Side-chain replacements in a minibinder against an IS200/IS605 transposase

The target is an IS200/IS605 family transposase from Bacteria candidate phyla.

Target sequence: MPIYRLSHCLYQCEYHIVIVTKYRKKIFDKGIFSYFDTKLAEITSHYPPIQFIEVNHDKDHIHMLVSIPPTMSVGKVVGIIKQNTAKQIKKKFPFIKDVYWGTDSIWSEGYFVTTVGKNEAMIKKYIIDQGKKDSGQTLFSV

Starting binder: SIERIIMSYYNFGLQAEGLMDQATTKQQLEDLAFIAKIFISFLEKSYGNRPEAPGILKYLKEVLARIEEKAKNM

All structures and outcomes here are computed predictions, untested by experiment.

1. The variant with p.Arg4His in helix 1 and p.Phe34Asn in helix 2 ranks about level with the starting binder, which remains the template, the design on which new variants are built. There, Arg4 forms a salt bridge with target Glu14, and Phe34 lies against target Val20 and Arg24. Histidine is shorter and mostly uncharged, and asparagine lacks the ring, but the variant's placement is too uncertain to explain the tie.

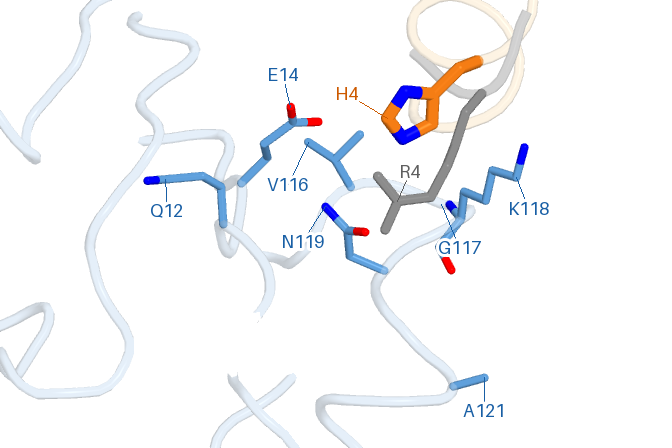
The p.Arg4His site, with the old side chain gray, the new one orange and target residues, including Gln12, Glu14 and Val116, blue. These views use one predicted model apiece and draw its polar contacts as dashes; the text follows the consensus of the predictions, so the two can differ.

2. Combining p.Ser8Asn in helix 1 with p.Ile38Met and p.Phe39Met in helix 2 is expected to hurt. The template's Ser8 hydrogen-bonds to target His16, while its Ile38 and Phe39 together cover target strand residues including Val18, His63 and Phe112. Flexible methionines may fit that surface less well, though there is no reliable pose to confirm it.

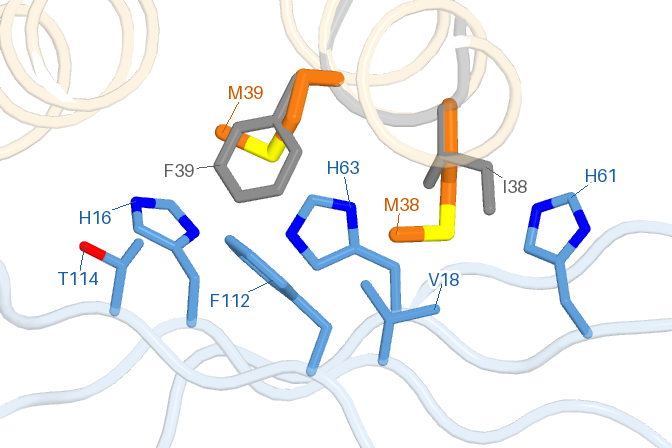
The p.Ile38Met and p.Phe39Met replacements laid onto the template's pose, near target His16, Val18, His63 and Phe112.

3. With p.Ile5Met in helix 1 and p.Ile35Arg in helix 2, the design ranks lower. In the template, Ile5 touches target Leu65, and Ile35 meets target Val18 and Phe112. A charge on that nonpolar patch could be costly, but the variant cannot be placed with confidence, and either replacement may be responsible.

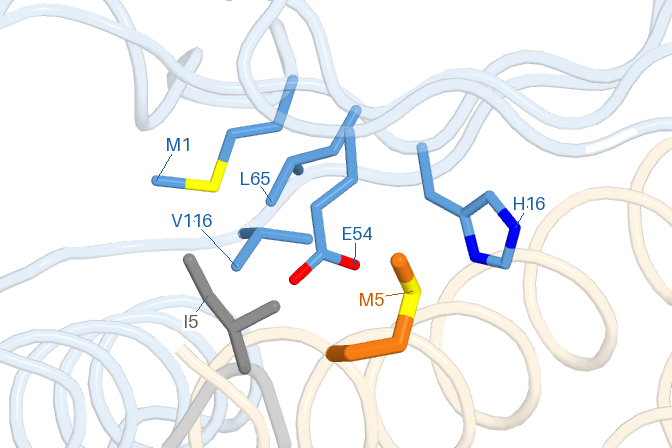
The p.Ile5Met site, with target Met1, Leu65 and Val116.

4. The variant carrying p.Tyr9Phe, p.Tyr10Lys and p.Met20Ala, all in helix 1, is predicted to bind better and becomes the template. Binder Phe9 rests against target His16 as tyrosine does, so the hydroxyl appears dispensable. Binder positions 10 and 20 make no lasting target contact before or after. Elsewhere, binder Phe34 and Ser46 gain contact with target Asp60 and Glu54, respectively, while binder Tyr47 loses its hydrogen bond to that glutamate. No single replacement can take the credit.

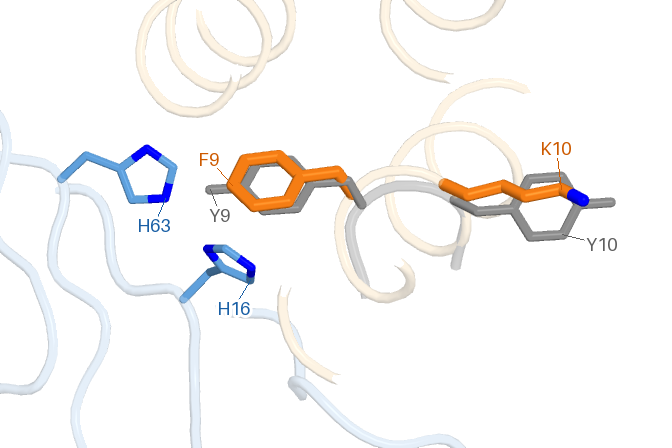
The p.Tyr9Phe and p.Tyr10Lys sites, with target His16 and His63.

5. After p.Leu14Gln in helix 1 and p.Ala36Val in helix 2, the modelled interface improves, and both are carried forward. Neither position consistently touches the target in either design, so direct contacts do not explain the gain. Binder Leu19, Asp31 and Phe42 now reach target Phe140, Leu139 and His16, respectively, while binder Phe34 leaves target Asp60 and binder Ile35 leaves target Val18. The helices may be settling a little differently.

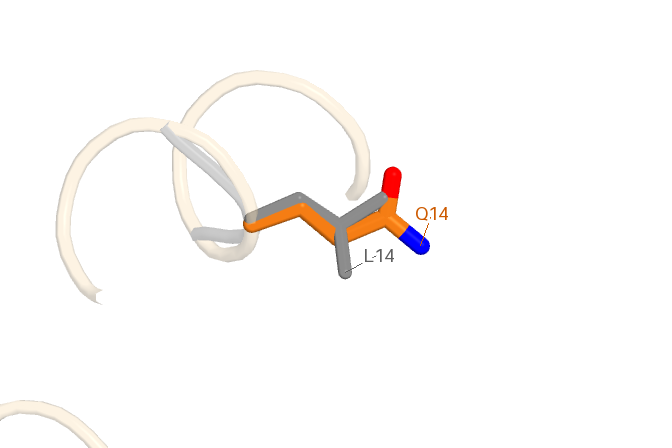
The p.Leu14Gln site, with the earlier binder laid onto the new pose and no target residue near enough to draw.

6. Pairing p.Leu19Val in helix 1 with p.Phe42Val in helix 2 leaves the ranking essentially unchanged, and the template stays. Binder position 19 loses contact with target Lys125 and Phe140. Binder Val42 still touches target Asn56 and His63 but falls short of His16, Glu54 and Leu65, which the ring reaches. Binder Ile35 regains target Val18. The tie despite these losses suggests that position 42 does not strictly need a ring.

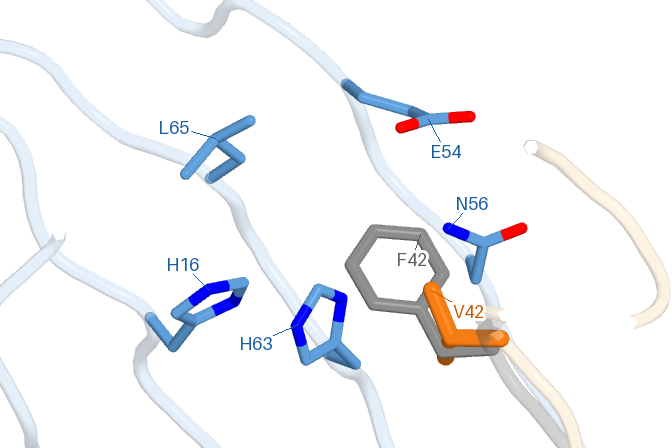
The p.Phe42Val site among target His16, Glu54, Asn56, His63 and Leu65.

7. The combination of p.Ile5Leu and p.Phe39Leu underperforms by a wide margin in silico. The template's Ile5 contacts target Met1 and Leu65, and its Phe39 sits among target His16, His63, Phe112 and Thr114. Both replacements remain hydrophobic, so shape probably matters at one or both sites: leucine branches differently from isoleucine and lacks phenylalanine's flat face. The variant has no dependable pose from which to read new contacts.

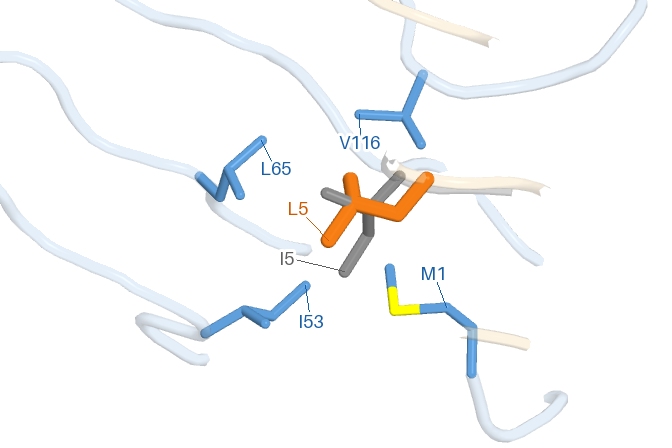
The p.Ile5Leu replacement laid onto the template's pose, near target Met1, Ile53, Leu65 and Val116.

8. Introducing p.Leu32Tyr and p.Phe42Leu into helix 2 gives a variant that ranks lower. Binder Leu32 only grazes target Leu139, and tyrosine finds no regular partner. Binder Leu42 keeps just target Asn56 and His63, and the hydrogen bond from binder Gln15 to target Thr114 disappears. Valine keeps the same partners in variant 6 without a drop, so the cost may come from the tyrosine or from leucine's particular shape.

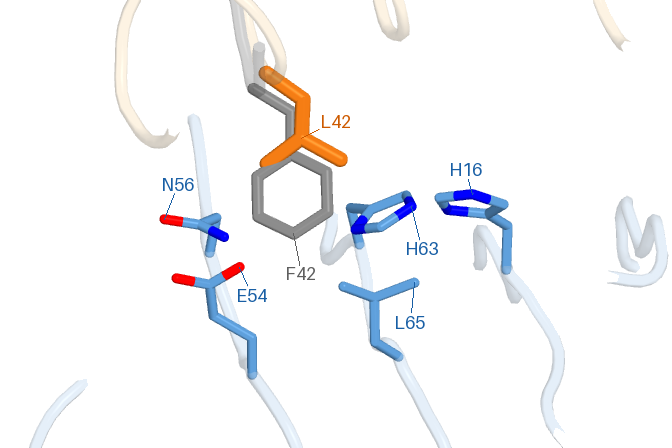
The p.Phe42Leu site, with target His16, Glu54, Asn56, His63 and Leu65.

9. A binder with p.Ser8Lys and p.Phe34Met is predicted to bind much worse. The template's small Ser8 fits against target Val116 while hydrogen-bonding to His16, and a long, charged lysine may not fit there. Methionine removes the ring that lies along target Val20, Arg24 and Ile128. With the variant's pose unresolved, both explanations remain conjecture.

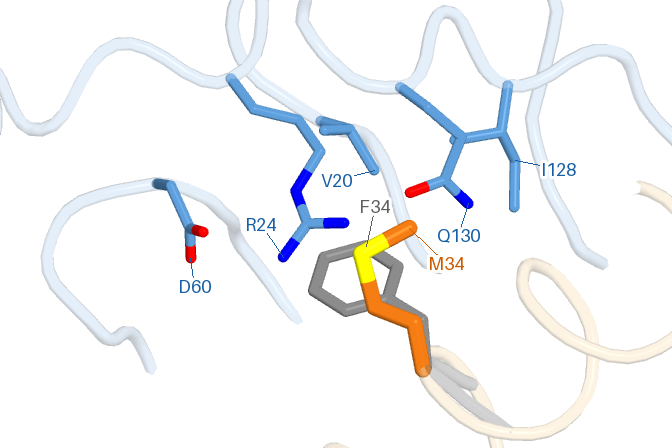
The p.Phe34Met replacement laid onto the template's pose, near target Val20, Arg24 and Ile128.

10. Together, p.Gln15Leu in helix 1 and p.Ser46Phe in helix 2 are expected to help, and both enter the template. Binder position 15 trades a hydrogen bond to target Thr114 for nonpolar contact with Ile123. Binder position 46 gives up hydrogen bonds to target Glu54 and Asn56 and instead lays a ring along Glu54, Val55 and Asn56 of that strand. Surface hydrogen bonds compete with water, so burying more area may be worth more, although the two contributions cannot be separated.

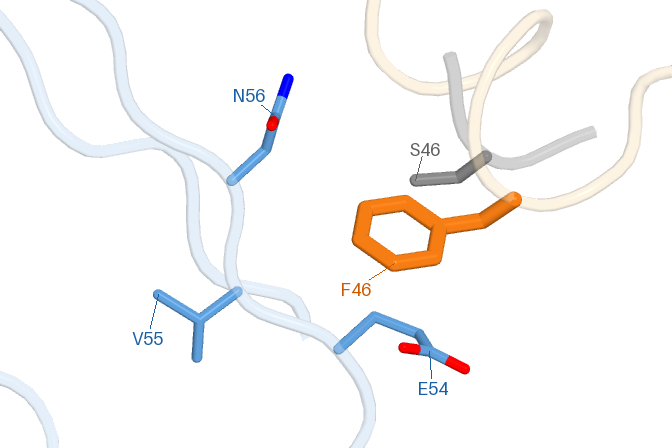
The p.Ser46Phe site beside target Glu54, Val55 and Asn56.

11. With p.Phe12Ala in helix 1 and p.Phe34Ala in helix 2, the modelled interface deteriorates sharply. Binder position 12 loses its aromatic partner, target Phe112, and merely brushes Thr114. Binder Ala34 holds none of the ring's contacts with target Val20, Arg24, Asp60, His61 and Ile128. Methyl groups probably leave too much of these surfaces uncovered.

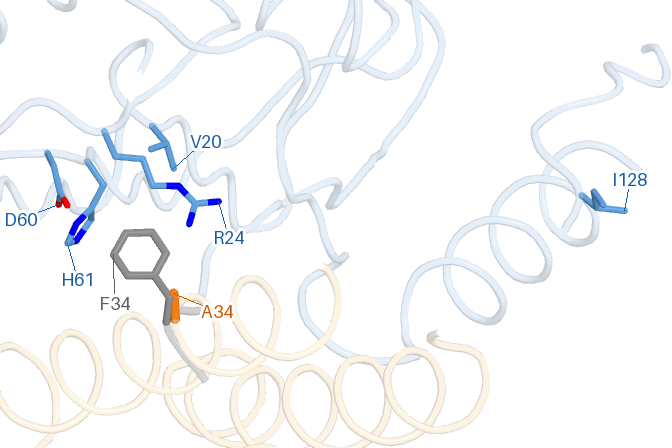
The p.Phe34Ala site, with target Val20, Arg24, Asp60, His61 and Ile128.

12. The variant bearing p.Phe12Tyr and p.Gln28Met ranks far lower. Binder Tyr12 still meets target Phe112. In helix 2, binder Gln28 hydrogen-bonds to the backbone of target Leu139, whereas methionine only skims Leu139, Phe140 and Ser141. Losing that bond, burying the tyrosine hydroxyl, or both could account for the fall.

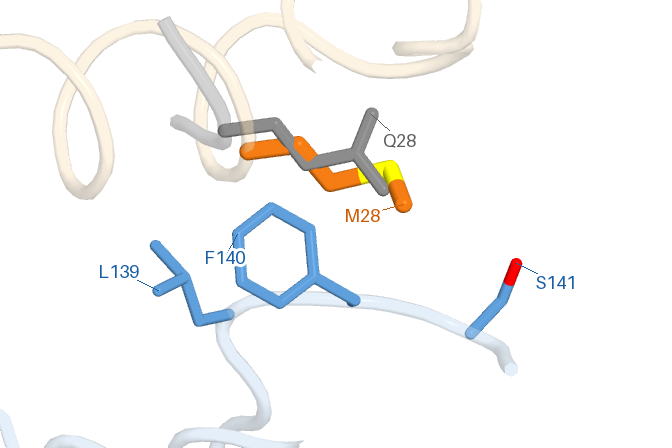
The p.Gln28Met site near target Leu139, Phe140 and Ser141.

13. Adding p.Met7Gln in helix 1 and p.Ser41Asp in helix 2 yields a variant that outperforms the template in silico and takes its place. Binder position 7 has no persistent target contact in either form, and position 41 stays in marginal contact with target Asn56. Binder Asp31 and Phe34 both lose target Ile128. The contacts do not explain the gain, though a more polar binder surface may contribute.

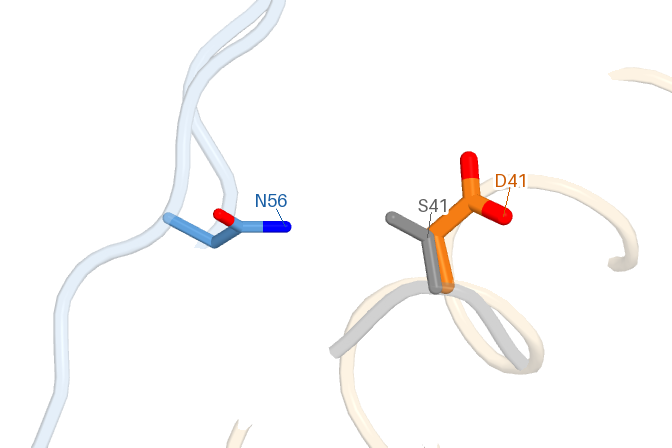
The p.Ser41Asp site beside target Asn56.

14. The replacements p.Leu19Lys in helix 1 and p.Asp31Asn in helix 2 make little predicted difference and are not kept. Binder position 19 switches from target Phe140 to Val142. Binder Asn31 picks up target Phe140, whereas aspartate only grazes Gln137 and Thr138. Contacts with the target's C-terminal stretch seem able to rearrange at little cost.

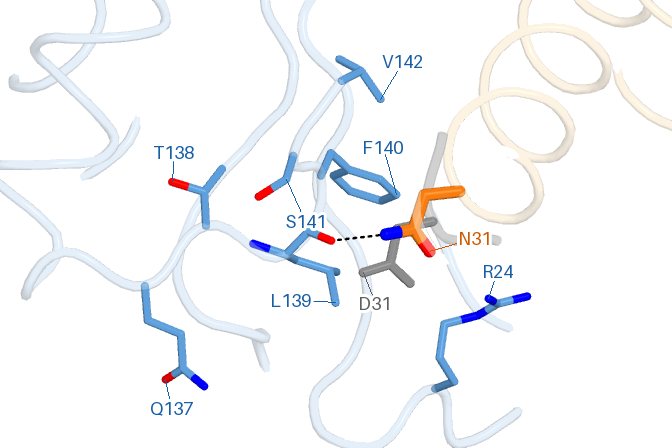
The p.Asp31Asn site, with target Arg24 and the stretch from Gln137 to Val142.

15. Making p.Phe12Glu and p.Phe42Gln together is expected to hurt greatly. In the template, Phe12 meets target Phe112, and Phe42 spans target Glu54, Asn56, His63 and Leu65. Charged or polar groups would pay to shed water at these sites, a plausible cause, but no trustworthy pose emerges to show it.

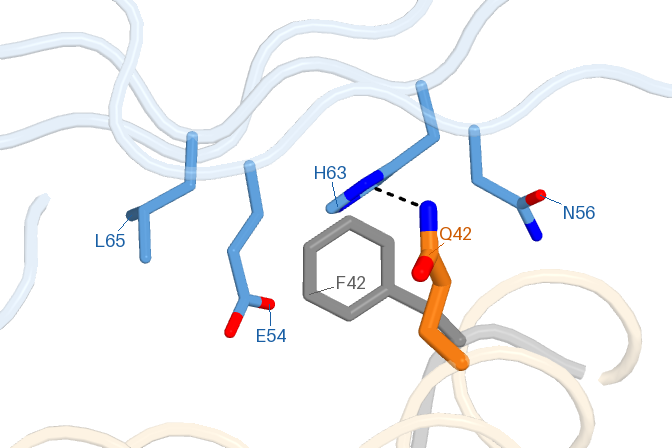
The p.Phe42Gln site, with target Glu54, Asn56, His63 and Leu65.

16. A variant with p.Asp31Asn and p.Phe42Met ranks about even with the template, which is retained. Binder Met42 keeps the ring's contacts with target Glu54, Asn56, His63 and Leu65, suggesting that a long nonpolar chain can stand in. Binder Asn31 touches target Ile128 and Leu139 and hydrogen-bonds to Gln130, while binder Asp41 gains a hydrogen bond to target Asn56. These additions bring no evident net benefit.

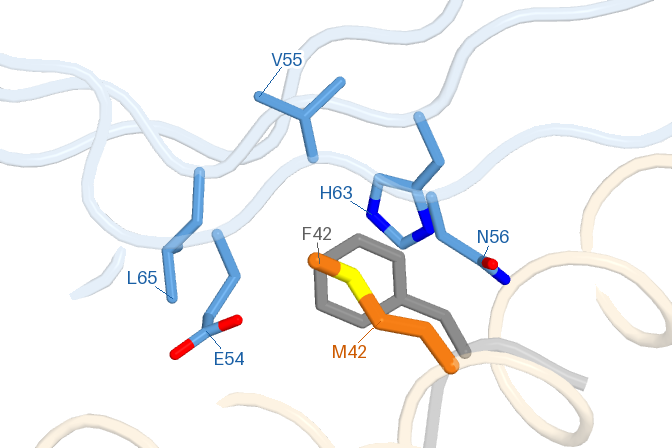
The p.Phe42Met site among target Glu54, Val55, Asn56, His63 and Leu65.

The best design is variant 13, which ranks far higher than the start and has a confidently predicted interface. It carries p.Met7Gln, p.Tyr9Phe, p.Tyr10Lys, p.Leu14Gln, p.Gln15Leu, p.Met20Ala, p.Ala36Val, p.Ser41Asp and p.Ser46Phe.

Its sequence: SIERIIQSFKNFGQLAEGLADQATTKQQLEDLAFIVKIFIDFLEKFYGNRPEAPGILKYLKEVLARIEEKAKNM

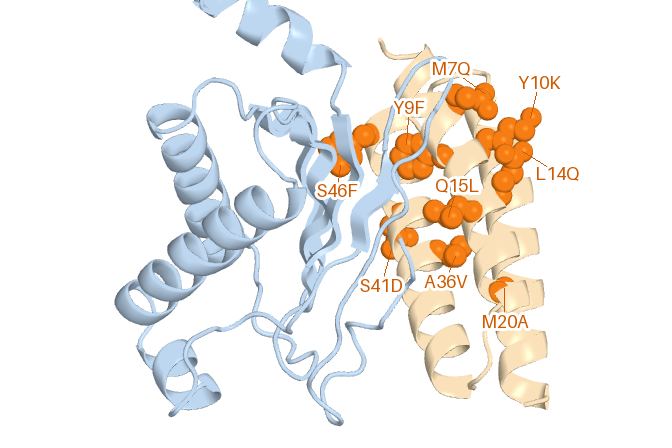
The final complex, with the target pale blue, the binder pale orange and side chains that differ from the start as orange spheres.

The predictions favor a binder that covers the target's strands with a largely nonpolar face built from two helices. On helix 2, Phe34 lies over target Val20 and Arg24, Ile35 and Ile38 cover target Val18, and Phe39 sits among target His16, His63 and Phe112. Binder position 42 suits phenylalanine, with methionine or valine tolerated in the combinations tried. Phe46, along target Glu54 to Asn56, is favored together with binder Leu15.

On helix 1, the favored design has nonpolar Ile5 against target Leu65, and the rings of Phe9 and Phe12 against target His16 and Phe112. Polar links complete the interface: binder Arg4 to target Glu14, the small Ser8 to target His16, Asn11 to target Glu120 and, from helix 2, Lys45 to target Asn56.

The predictions argue against replacing binder Ile5, Phe12 or Phe39, enlarging Ser8, putting a charge at position 35, or removing the rings at 12 and 34 together. Each caution rests on variants with several replacements, so the share of any one is uncertain.